# Side-chain chemistry at a helical site on a Bacillus DUF1311 protein

The site considered here, on a DUF1311 domain-containing protein from an unclassified Bacillus, mixes nonpolar side chains with charges of both signs across several helices. A binder must cover the nonpolar surface while accommodating the neighbouring charges, which are costly to take out of water without a partner. All structures and binding outcomes below are computational predictions, untested by experiment.

Target sequence: MESKKNNTESPNTKNNEETNASKKNTSSPVLGEKAKYIIKLNEIKKSLGEFDKVLETGTQVEMGQAYGEIFTRWDNALNDIYGTLEKQLSANEMDRLREEQREWIIYRDETAQKESLKFEGGTMESLEYISIQARITEERCYDLVEGHMN

Starting design, a 74-residue minibinder: MSEAVERLVRKAFAKLRREGIDDLDPEEARRKGREVLRRAIAMKEALGGSEREIYAFAYFVLRNFLRRLARRRR

Structure prediction before any mutation:
């Protein structure tokens, strides 16, 4: 719900006006932006089924390549979410989110490093690292949608 | 081998439960998990890893398989 500013955006937007407030009567439910993004993120998650076989039977190199692509898909989604939030949040809210994101990047990478070191074996360290990075990035996409979208 | 397989399966379920993943069908998930684990062990043995490397790899494959299996049930 955008107000005056909500505009019109608006302008399609206040009691002042005309019948703006009542013009959106359709036969289909209108999804809010949170619901649309949750659907999009769930579709990304479903698309990752193409990697199931290599993640069960591939070599460490092949698995690392798969997790790299999985990470890239979530990173792209995260950037898409950020572009949307930048259009919607106030300047002050978005400044706080940018700082939070810088801190979150450090958290993600340090967490992946810390957890990957627990699995001794040398060559497993990089595979653990990228798999954890991908998972934490997925979680962030959902967290931002749930926490900032309506 | 069979005792080690069962121990790693129990360990993976415990790990996933601590992560909040506890909605797997335990009979099906354990059966499929044992198959995945045995296959990962055999593949890594063929490539010549040490025992520690073999089980670290197989445990990685198992944990992530179970996470994917849980995700599909949602």
């Amino acid at each position: 719900m955008e107000s005056k500013k909500n505009n019109t955006e608006s302008p399609n937007t206040k009691n002042n006006e005309e019948t703006n407030a009542s013009k959106k009567n359709t036969s289909s439910p209108v999804l809010g932006e949170k619901a649309k993004y949750i659907i999009k993120l769930n579709e990304i998650k479903k698309s990752l089924g193409e990697f199931d076989k290599v993640l069960e039977t591939g070599t460490q190199v092949e698995m690392g390549q798969a997790y790299g692509e999985i990470f890239t898909r979530w990173d792209n989604a995260l950037n898409d979410i950020y572009g949307t939030l930048e259009k919607q949040l106030s300047a002050n809210e978005m400044d706080r989110l940018r700082e939070e994101q810088r801190e979150w990047i450090i958290y993600r990478d340090e967490t992946a490093q810390k957890e990957s070191l627990k699995f001794e074996g040398g060559t497993m360290e990089s595979l653990e690292y990228i798999s954890i990075q991908a998972r934490i990035t997925e979680e962030r996409c959902y967290d931002l949608v749930e926490g900032h979208m309506n | 081998m069979s005792e080690a397989v069962e121990r790693l399966v129990r360990k993976a379920f415990a790990k996933l439960r601590r992560e909040g993943i506890d909605d797997l069908d335990p009979e099906e998930a354990r059966r499929k998990g044992r198959e995945v684990l045995r296959r990962a062990i055999a593949m890594k043995e063929a490539l010549g890893g040490s025992e520690r490397e073999i089980y670290a790899f197989a445990y990685f494959v198992l944990r992530n398989f179970l996470r994917r299996l849980a995700r599909r049930r949602r």

The starting design meets the target mainly through its third helix, with additional contacts from the second. Each variant is made from, and compared with, the best design so far, called the parent. Edited positions always belong to the binder.

## 1. F60->H

The F60->H variant is predicted to bind far more weakly than the parent. In the parent, F60 on helix 3 lies against target residues Y67, M124, L127, E128 and S131; with histidine, no reliable pose emerges. Histidine keeps a flat ring, but a smaller, more polar one that probably suits the methionine and leucine poorly.

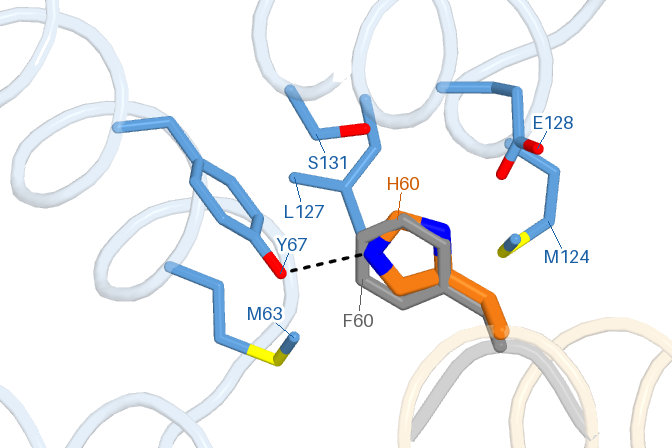
F60->H near target Y67, M124, L127 and E128, with the old side chain gray, the new one orange and target residues blue. Only one of the repeated predictions is pictured each time, with dashes for its possible hydrogen bonds; only those that persist from model to model count as bonds in the text.

## 2. R68->L

With R68->L, predicted binding goes down sharply. This helix 3 arginine forms a salt bridge with target D52 and rests against target L55, whereas the variant cannot be placed with confidence. Leucine could replace some nonpolar contact, but offers nothing to the carboxylate, which may explain the loss.

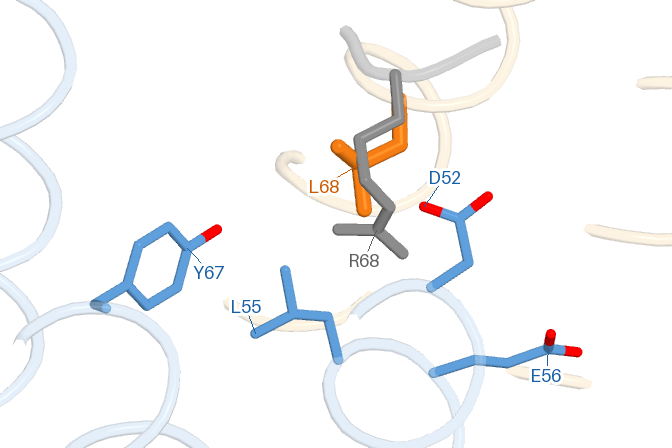
R68->L with target D52, L55, E56 and Y67.

## 3. M43->K, Y59->V and N64->F

Following M43->K, Y59->V and N64->F, computed affinity is much lower. In the parent, M43 on helix 2 covers target T57 and G58, while on helix 3 Y59 meets target F119 and N64 grazes target Y67 and R135. The variant adds a charge, removes one ring and introduces another. It has no dependable pose, and the three effects cannot be separated.

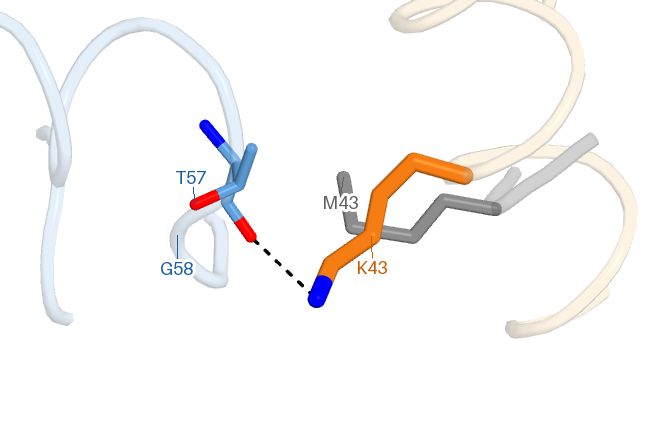
M43->K with target T57 and G58.

## 4. F60->V

After F60->V, the modelled complex shows severely impaired binding. The ring's contacts around target M124 and L127 give way to an uncertain placement. Valine is nonpolar but short and branched near the backbone, so hydrophobicity without reach appears insufficient here.

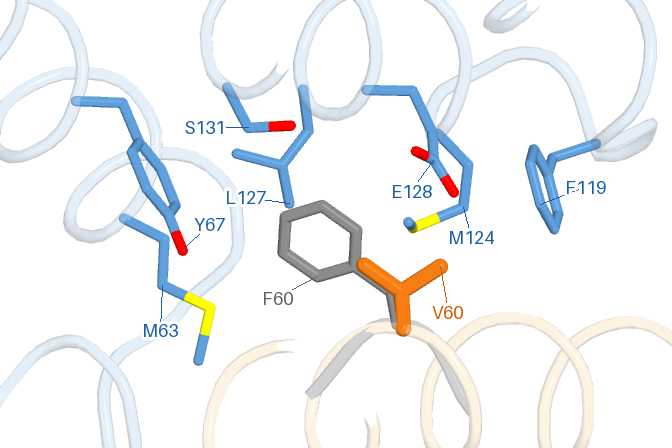
F60->V, laid onto the parent's pose, with target Y67, M124, L127 and E128.

## 5. A56->L

For A56->L, binding is expected to fall steeply. The helix 3 alanine only brushes target M124, and the leucine variant has no convincing pose. Leucine's branched end may fit badly in the available space, although the contacts do not establish this.

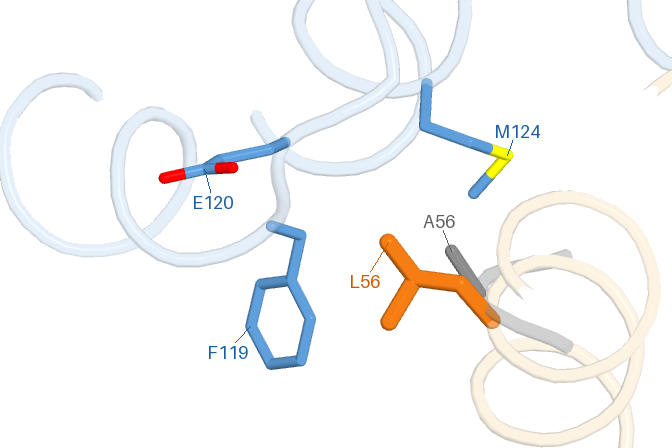
A56->L, laid onto the parent's pose, with target F119, E120 and M124.

## 6. R67->Y

The binder bearing R67->Y is predicted to hold the target better than the parent does. R67 on helix 3 lies against target R135, putting like charges together. Tyrosine keeps the contact without the repulsion, and an aromatic ring can interact favourably with a guanidinium group, so the gain plausibly arises here.

Binder E19 also gains a salt bridge with target R135, and binder F60 reaches target F119, while binder R39 leaves target T57. This variant becomes the parent.

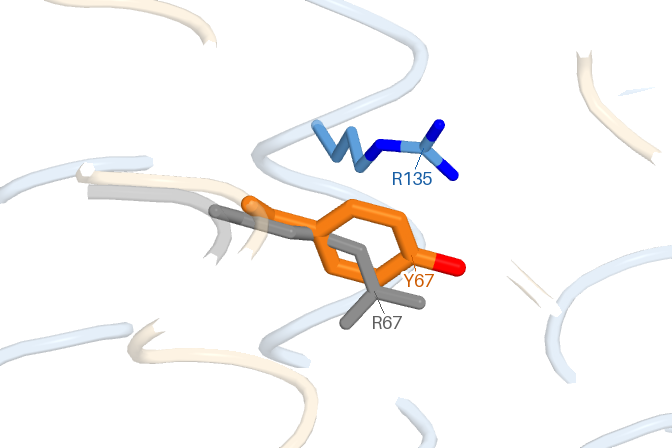
R67->Y with target R135.

## 7. R68->V

Set against the new parent, the R68->V variant has much weaker predicted binding. Here R68 pairs with target D52 and E56 and touches L55; valine merely rests against D52. Among other shifts, binder R71 switches from target E138 to D52, and binder K15 loses its salt bridge with target E115. Together with the leucine result, this suggests that the acidic patch needs a long, positive partner at position 68.

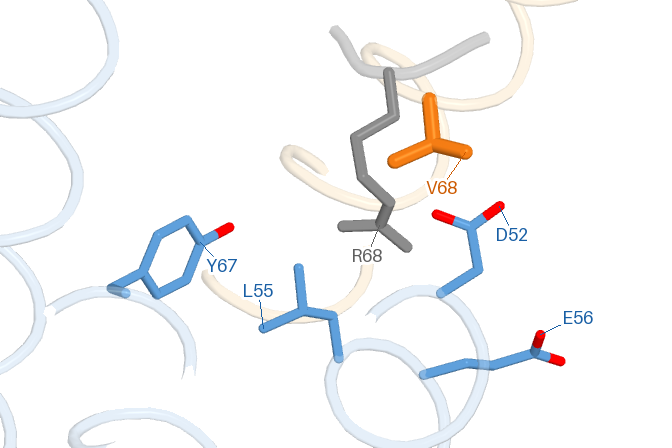
R68->V with target D52, L55 and E56.

## 8. Y59->L

On making Y59->L, modelled binding goes down. The tyrosine only skims target F119 in this parent, and leucine makes no persistent target contact. Binder R71 also approaches the like charge of target K45, and binder M43 leaves target T57. Even a light aromatic contact may help seat the helix, though these other shifts could contribute.

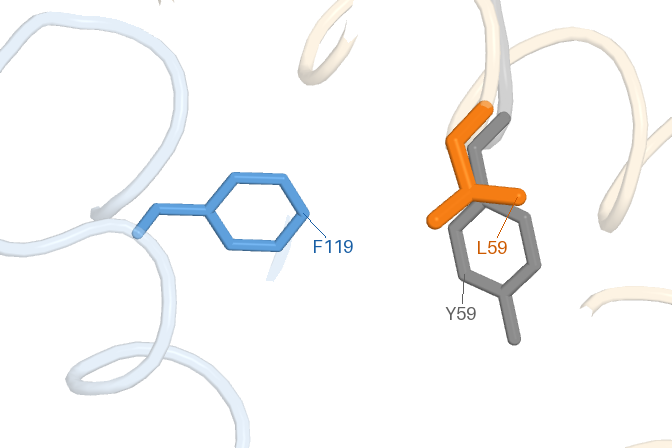
Y59->L with target F119.

## 9. M43->K, K44->Y and Y67->R

Predicted affinity following M43->K, K44->Y and Y67->R turns out lower. On helix 2, K43 keeps contact with target T57 and hydrogen-bonds to its backbone, but no longer covers G58. Y44 loses the lysine's hydrogen bond to target Q60 without replacing it. R67 restores the like-charge pairing with target R135, and binder F60 withdraws from target F119. The decline is consistent with variant 6, but cannot be assigned to the reversion alone.

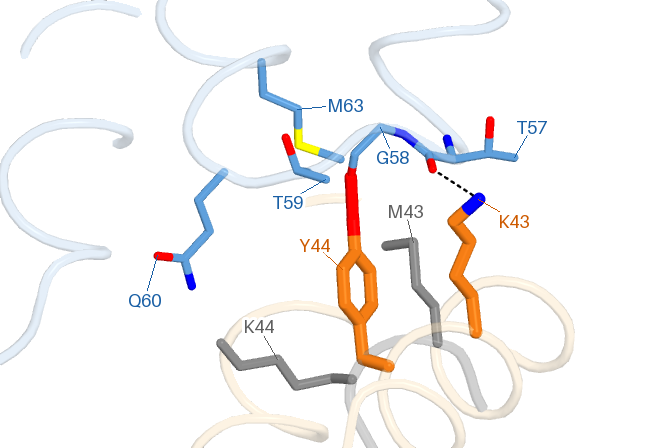
M43->K and K44->Y with target T57, G58 and Q60.

## 10. R71->K

Following R71->K, the complex is computed to bind far less well. R71 on helix 3 lies along target K45 and forms a salt bridge with target E138; lysine loses the bridge and scarcely meets K45. Positive charge is therefore not enough. The likely liability is a charge left near K45 without engaging the glutamate.

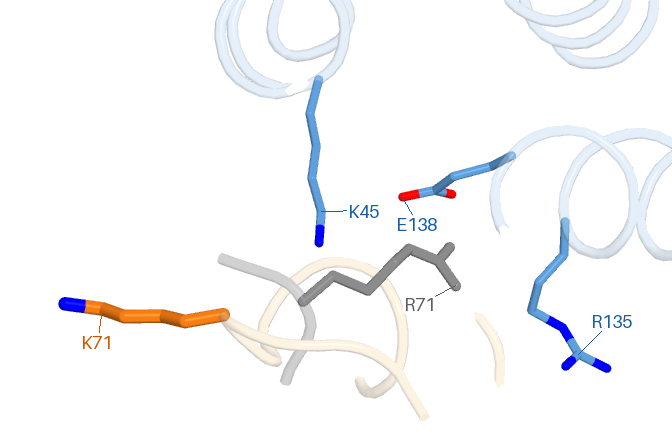
R71->K with target K45, R135 and E138.

## 11. E19->Q

For E19->Q, the prediction is that binding falls. E19 on helix 1 forms a salt bridge with target R135, which glutamine hardly touches. A new hydrogen bond between binder N64 and target Y67 does not compensate. Because the two side chains are similar in size, the loss of negative charge is the likeliest cause.

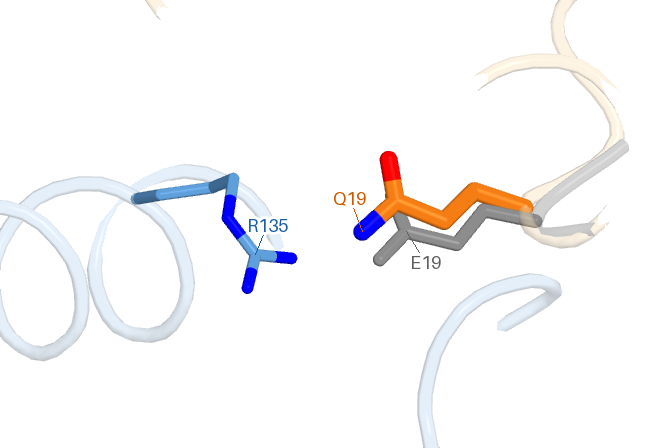
E19->Q with target R135.

## 12. F60->S

A binder carrying F60->S is expected to attach much less well than the parent. The phenylalanine now touches target F119 as well as its original partners, while the serine variant yields no trustworthy pose. A small hydroxyl side chain presumably leaves most of this surface uncovered.

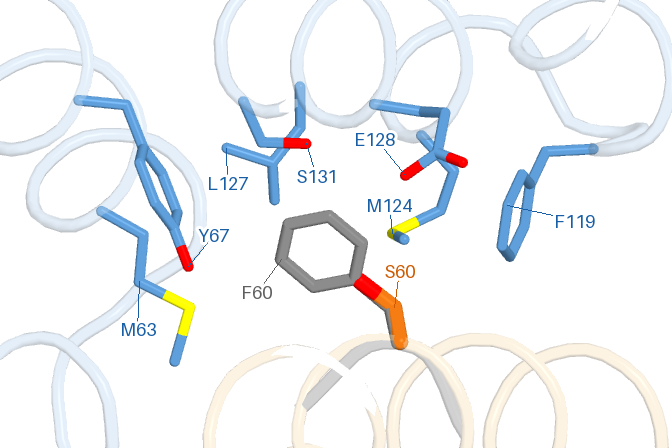
F60->S, laid onto the parent's pose, with target Y67, F119, M124 and L127.

## 13. F60->R

Compared with the parent, the F60->R variant is modelled as a far weaker binder. Again the ring's contacts are replaced by an unresolved placement. Arginine is long and could in principle pair with target E128, but placing its charge among target F119, M124 and L127 probably costs more than that would return.

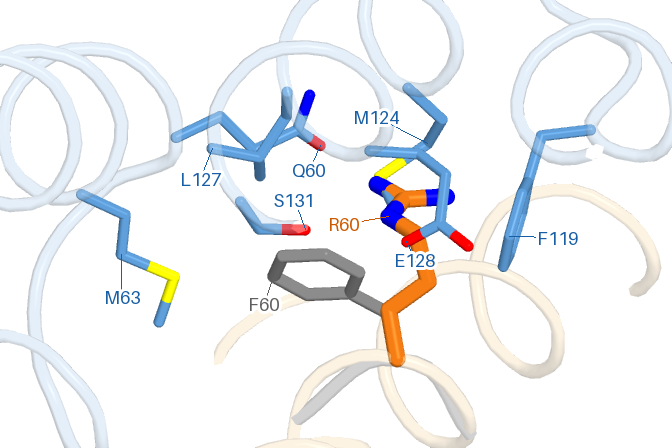
F60->R, laid onto the parent's pose, with target F119, M124, L127 and E128.

## 14. R52->H, F60->N and Y67->D

With R52->H, F60->N and Y67->D together, predicted binding drops sharply. These helix 3 positions supply the parent with a salt bridge to target E120, the ring contacts around target M124, and contact with target R135, respectively. The variant has no reliable pose. The other polar replacements of F60 make asparagine a suspect, but none of the three edits is isolated.

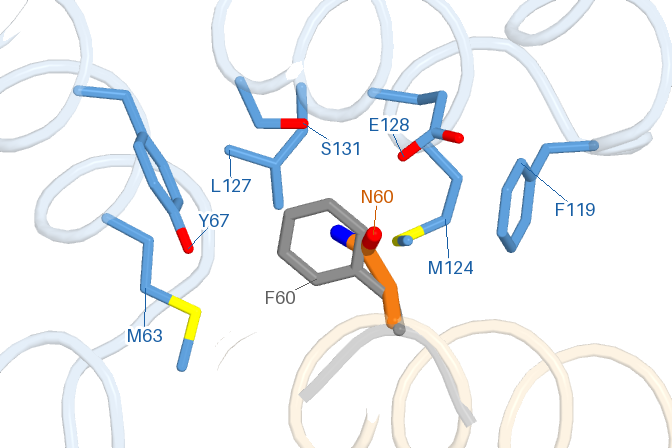
F60->N, laid onto the parent's pose, with target Y67, F119, M124 and L127.

## 15. R72->F

Computed affinity after R72->F is lower. R72, near the end of helix 3, forms a salt bridge with target D52, whereas phenylalanine only grazes target K45. The ring seems to find too little surface to repay the lost ion pair.

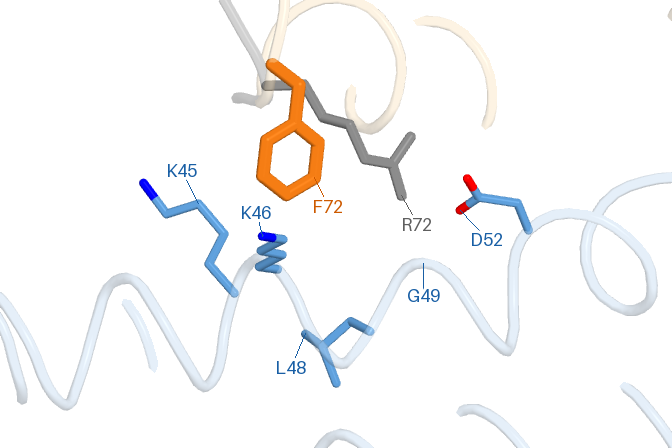
R72->F with target K45, L48, G49 and D52.

## 16. F60->M

Following F60->M, the modelled complex shows impaired binding, though less so than with the other replacements at this position. Methionine keeps target M124, L127 and E128 but loses target Y67, F119 and S131. The contacts of binder K15 with target E115 and binder M43 with target T57 also disappear. A long nonpolar chain apparently fills part of the space that the broad ring covers.

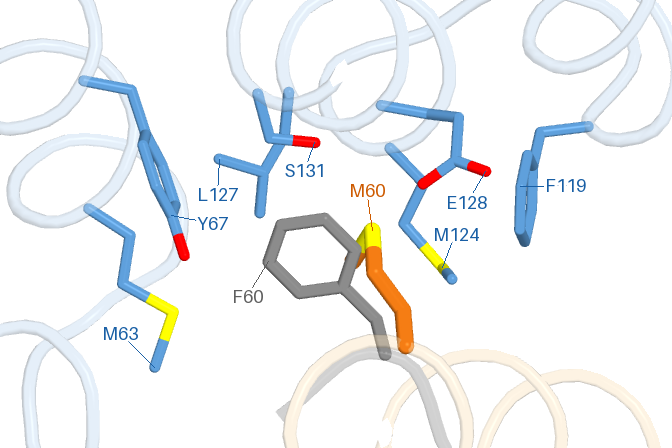
F60->M with target Y67, F119, M124, L127, E128 and S131.

## 17. R71->S

For R71->S, binding is expected to rise. In place of arginine's salt bridge, serine hydrogen-bonds to target E138, and its backbone hydrogen-bonds to target K45. Binder K15 loses its salt bridge with target E115. Unlike lysine, serine engages E138, and unlike either basic residue it brings no positive charge near K45, which may account for the ordering of the three. The edit is carried forward.

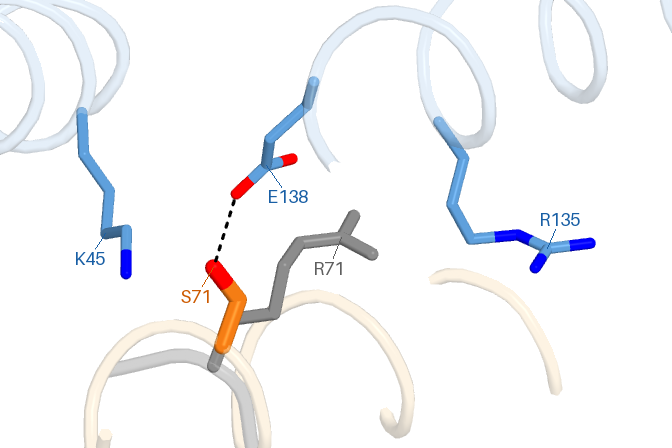
R71->S with target K45, R135 and E138.

## 18. E19->D, V36->I and A56->M

The binder bearing E19->D, V36->I and A56->M is predicted to grip the target better than the parent. Position 19 only brushes target R135 before and after, and stays acidic. On helix 2, isoleucine loses valine's faint contact with target E56. Position 56 meets target F119 as either alanine or methionine.

Elsewhere, binder K32 gains contact and a salt bridge with target E56, while binder K15 approaches the like charge of target R135. No single edit can be credited. Methionine may be accommodated where leucine was not because it is unbranched and flexible, although the parents differ. All three edits are retained.

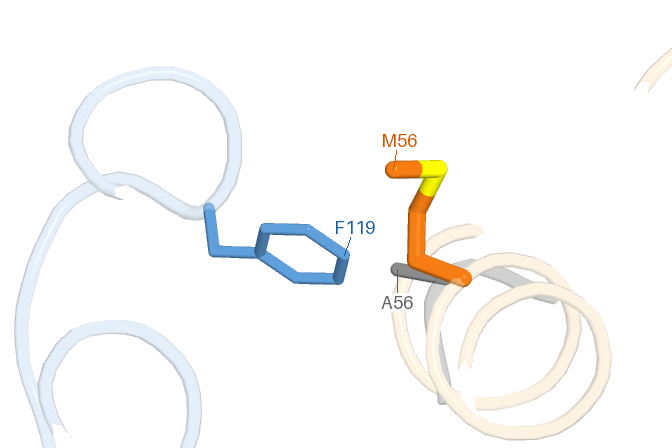
A56->M with target F119.

## 19. R63->W

Relative to this parent, the R63->W variant binds far more weakly in the prediction. R63 on helix 3 forms a salt bridge with target E128; tryptophan loses it and makes only glancing contact with target R135. Binder S71 also loses a hydrogen bond to target K45. A bulky, neutral ring probably leaves E128 without a partner and disturbs the helix's seating.

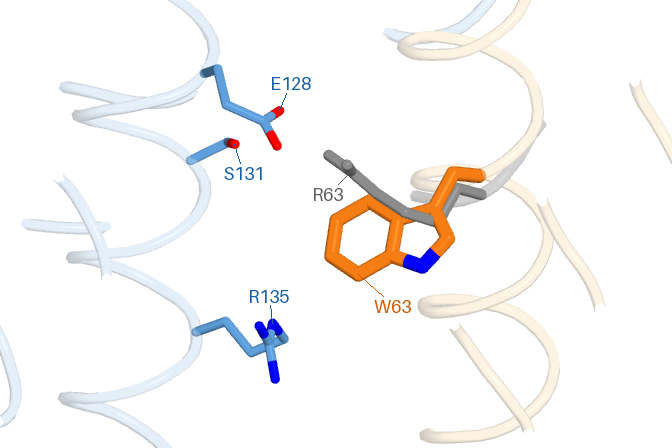
R63->W with target E128, S131 and R135.

## The resulting design and what the target wants

The best design overall is variant 18, which carries E19->D, V36->I, A56->M, R67->Y and R71->S. Its predicted binding is far better than that of the starting design, and its interface is modelled with confidence.

Final sequence: MSEAVERLVRKAFAKLRRDGIDDLDPEEARRKGREILRRAIAMKEALGGSEREIYMFAYFVLRNFLYRLASRRR

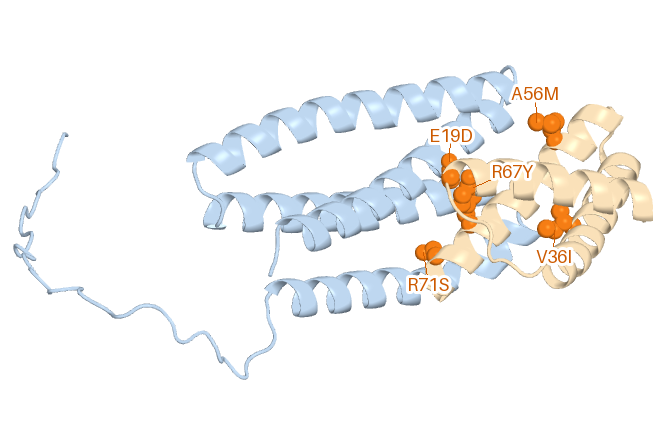
The whole final complex, with the target pale blue, the binder pale orange and side chains that differ from the start shown as orange spheres.

The predictions favour a broad, nonpolar aromatic ring at binder position 60, covering the surface around target Y67, F119, M124 and L127. Methionine is a partial substitute, while small, polar and charged residues fare much worse. Beside it, binder M56 and Y59 meet target F119, and leucine is disfavoured at both positions. Binder F57 and V61 cover target M63, though neither was varied.

Around this centre, the predictions favour matching each charge locally. Arginine suits binder position 63, opposite target E128, and positions 68 and 72, opposite target D52; the hydrophobic replacements tried all lower predicted binding. Near target R135, tyrosine is preferred to arginine at position 67, and an acid to an amide at position 19. Position 71 does best with serine, a small, neutral hydrogen-bonding residue between target K45 and E138. The changes to avoid are those that shrink or polarise the central ring, strip the target's acids of their partners, or put an unpaired positive charge at position 67 or 71.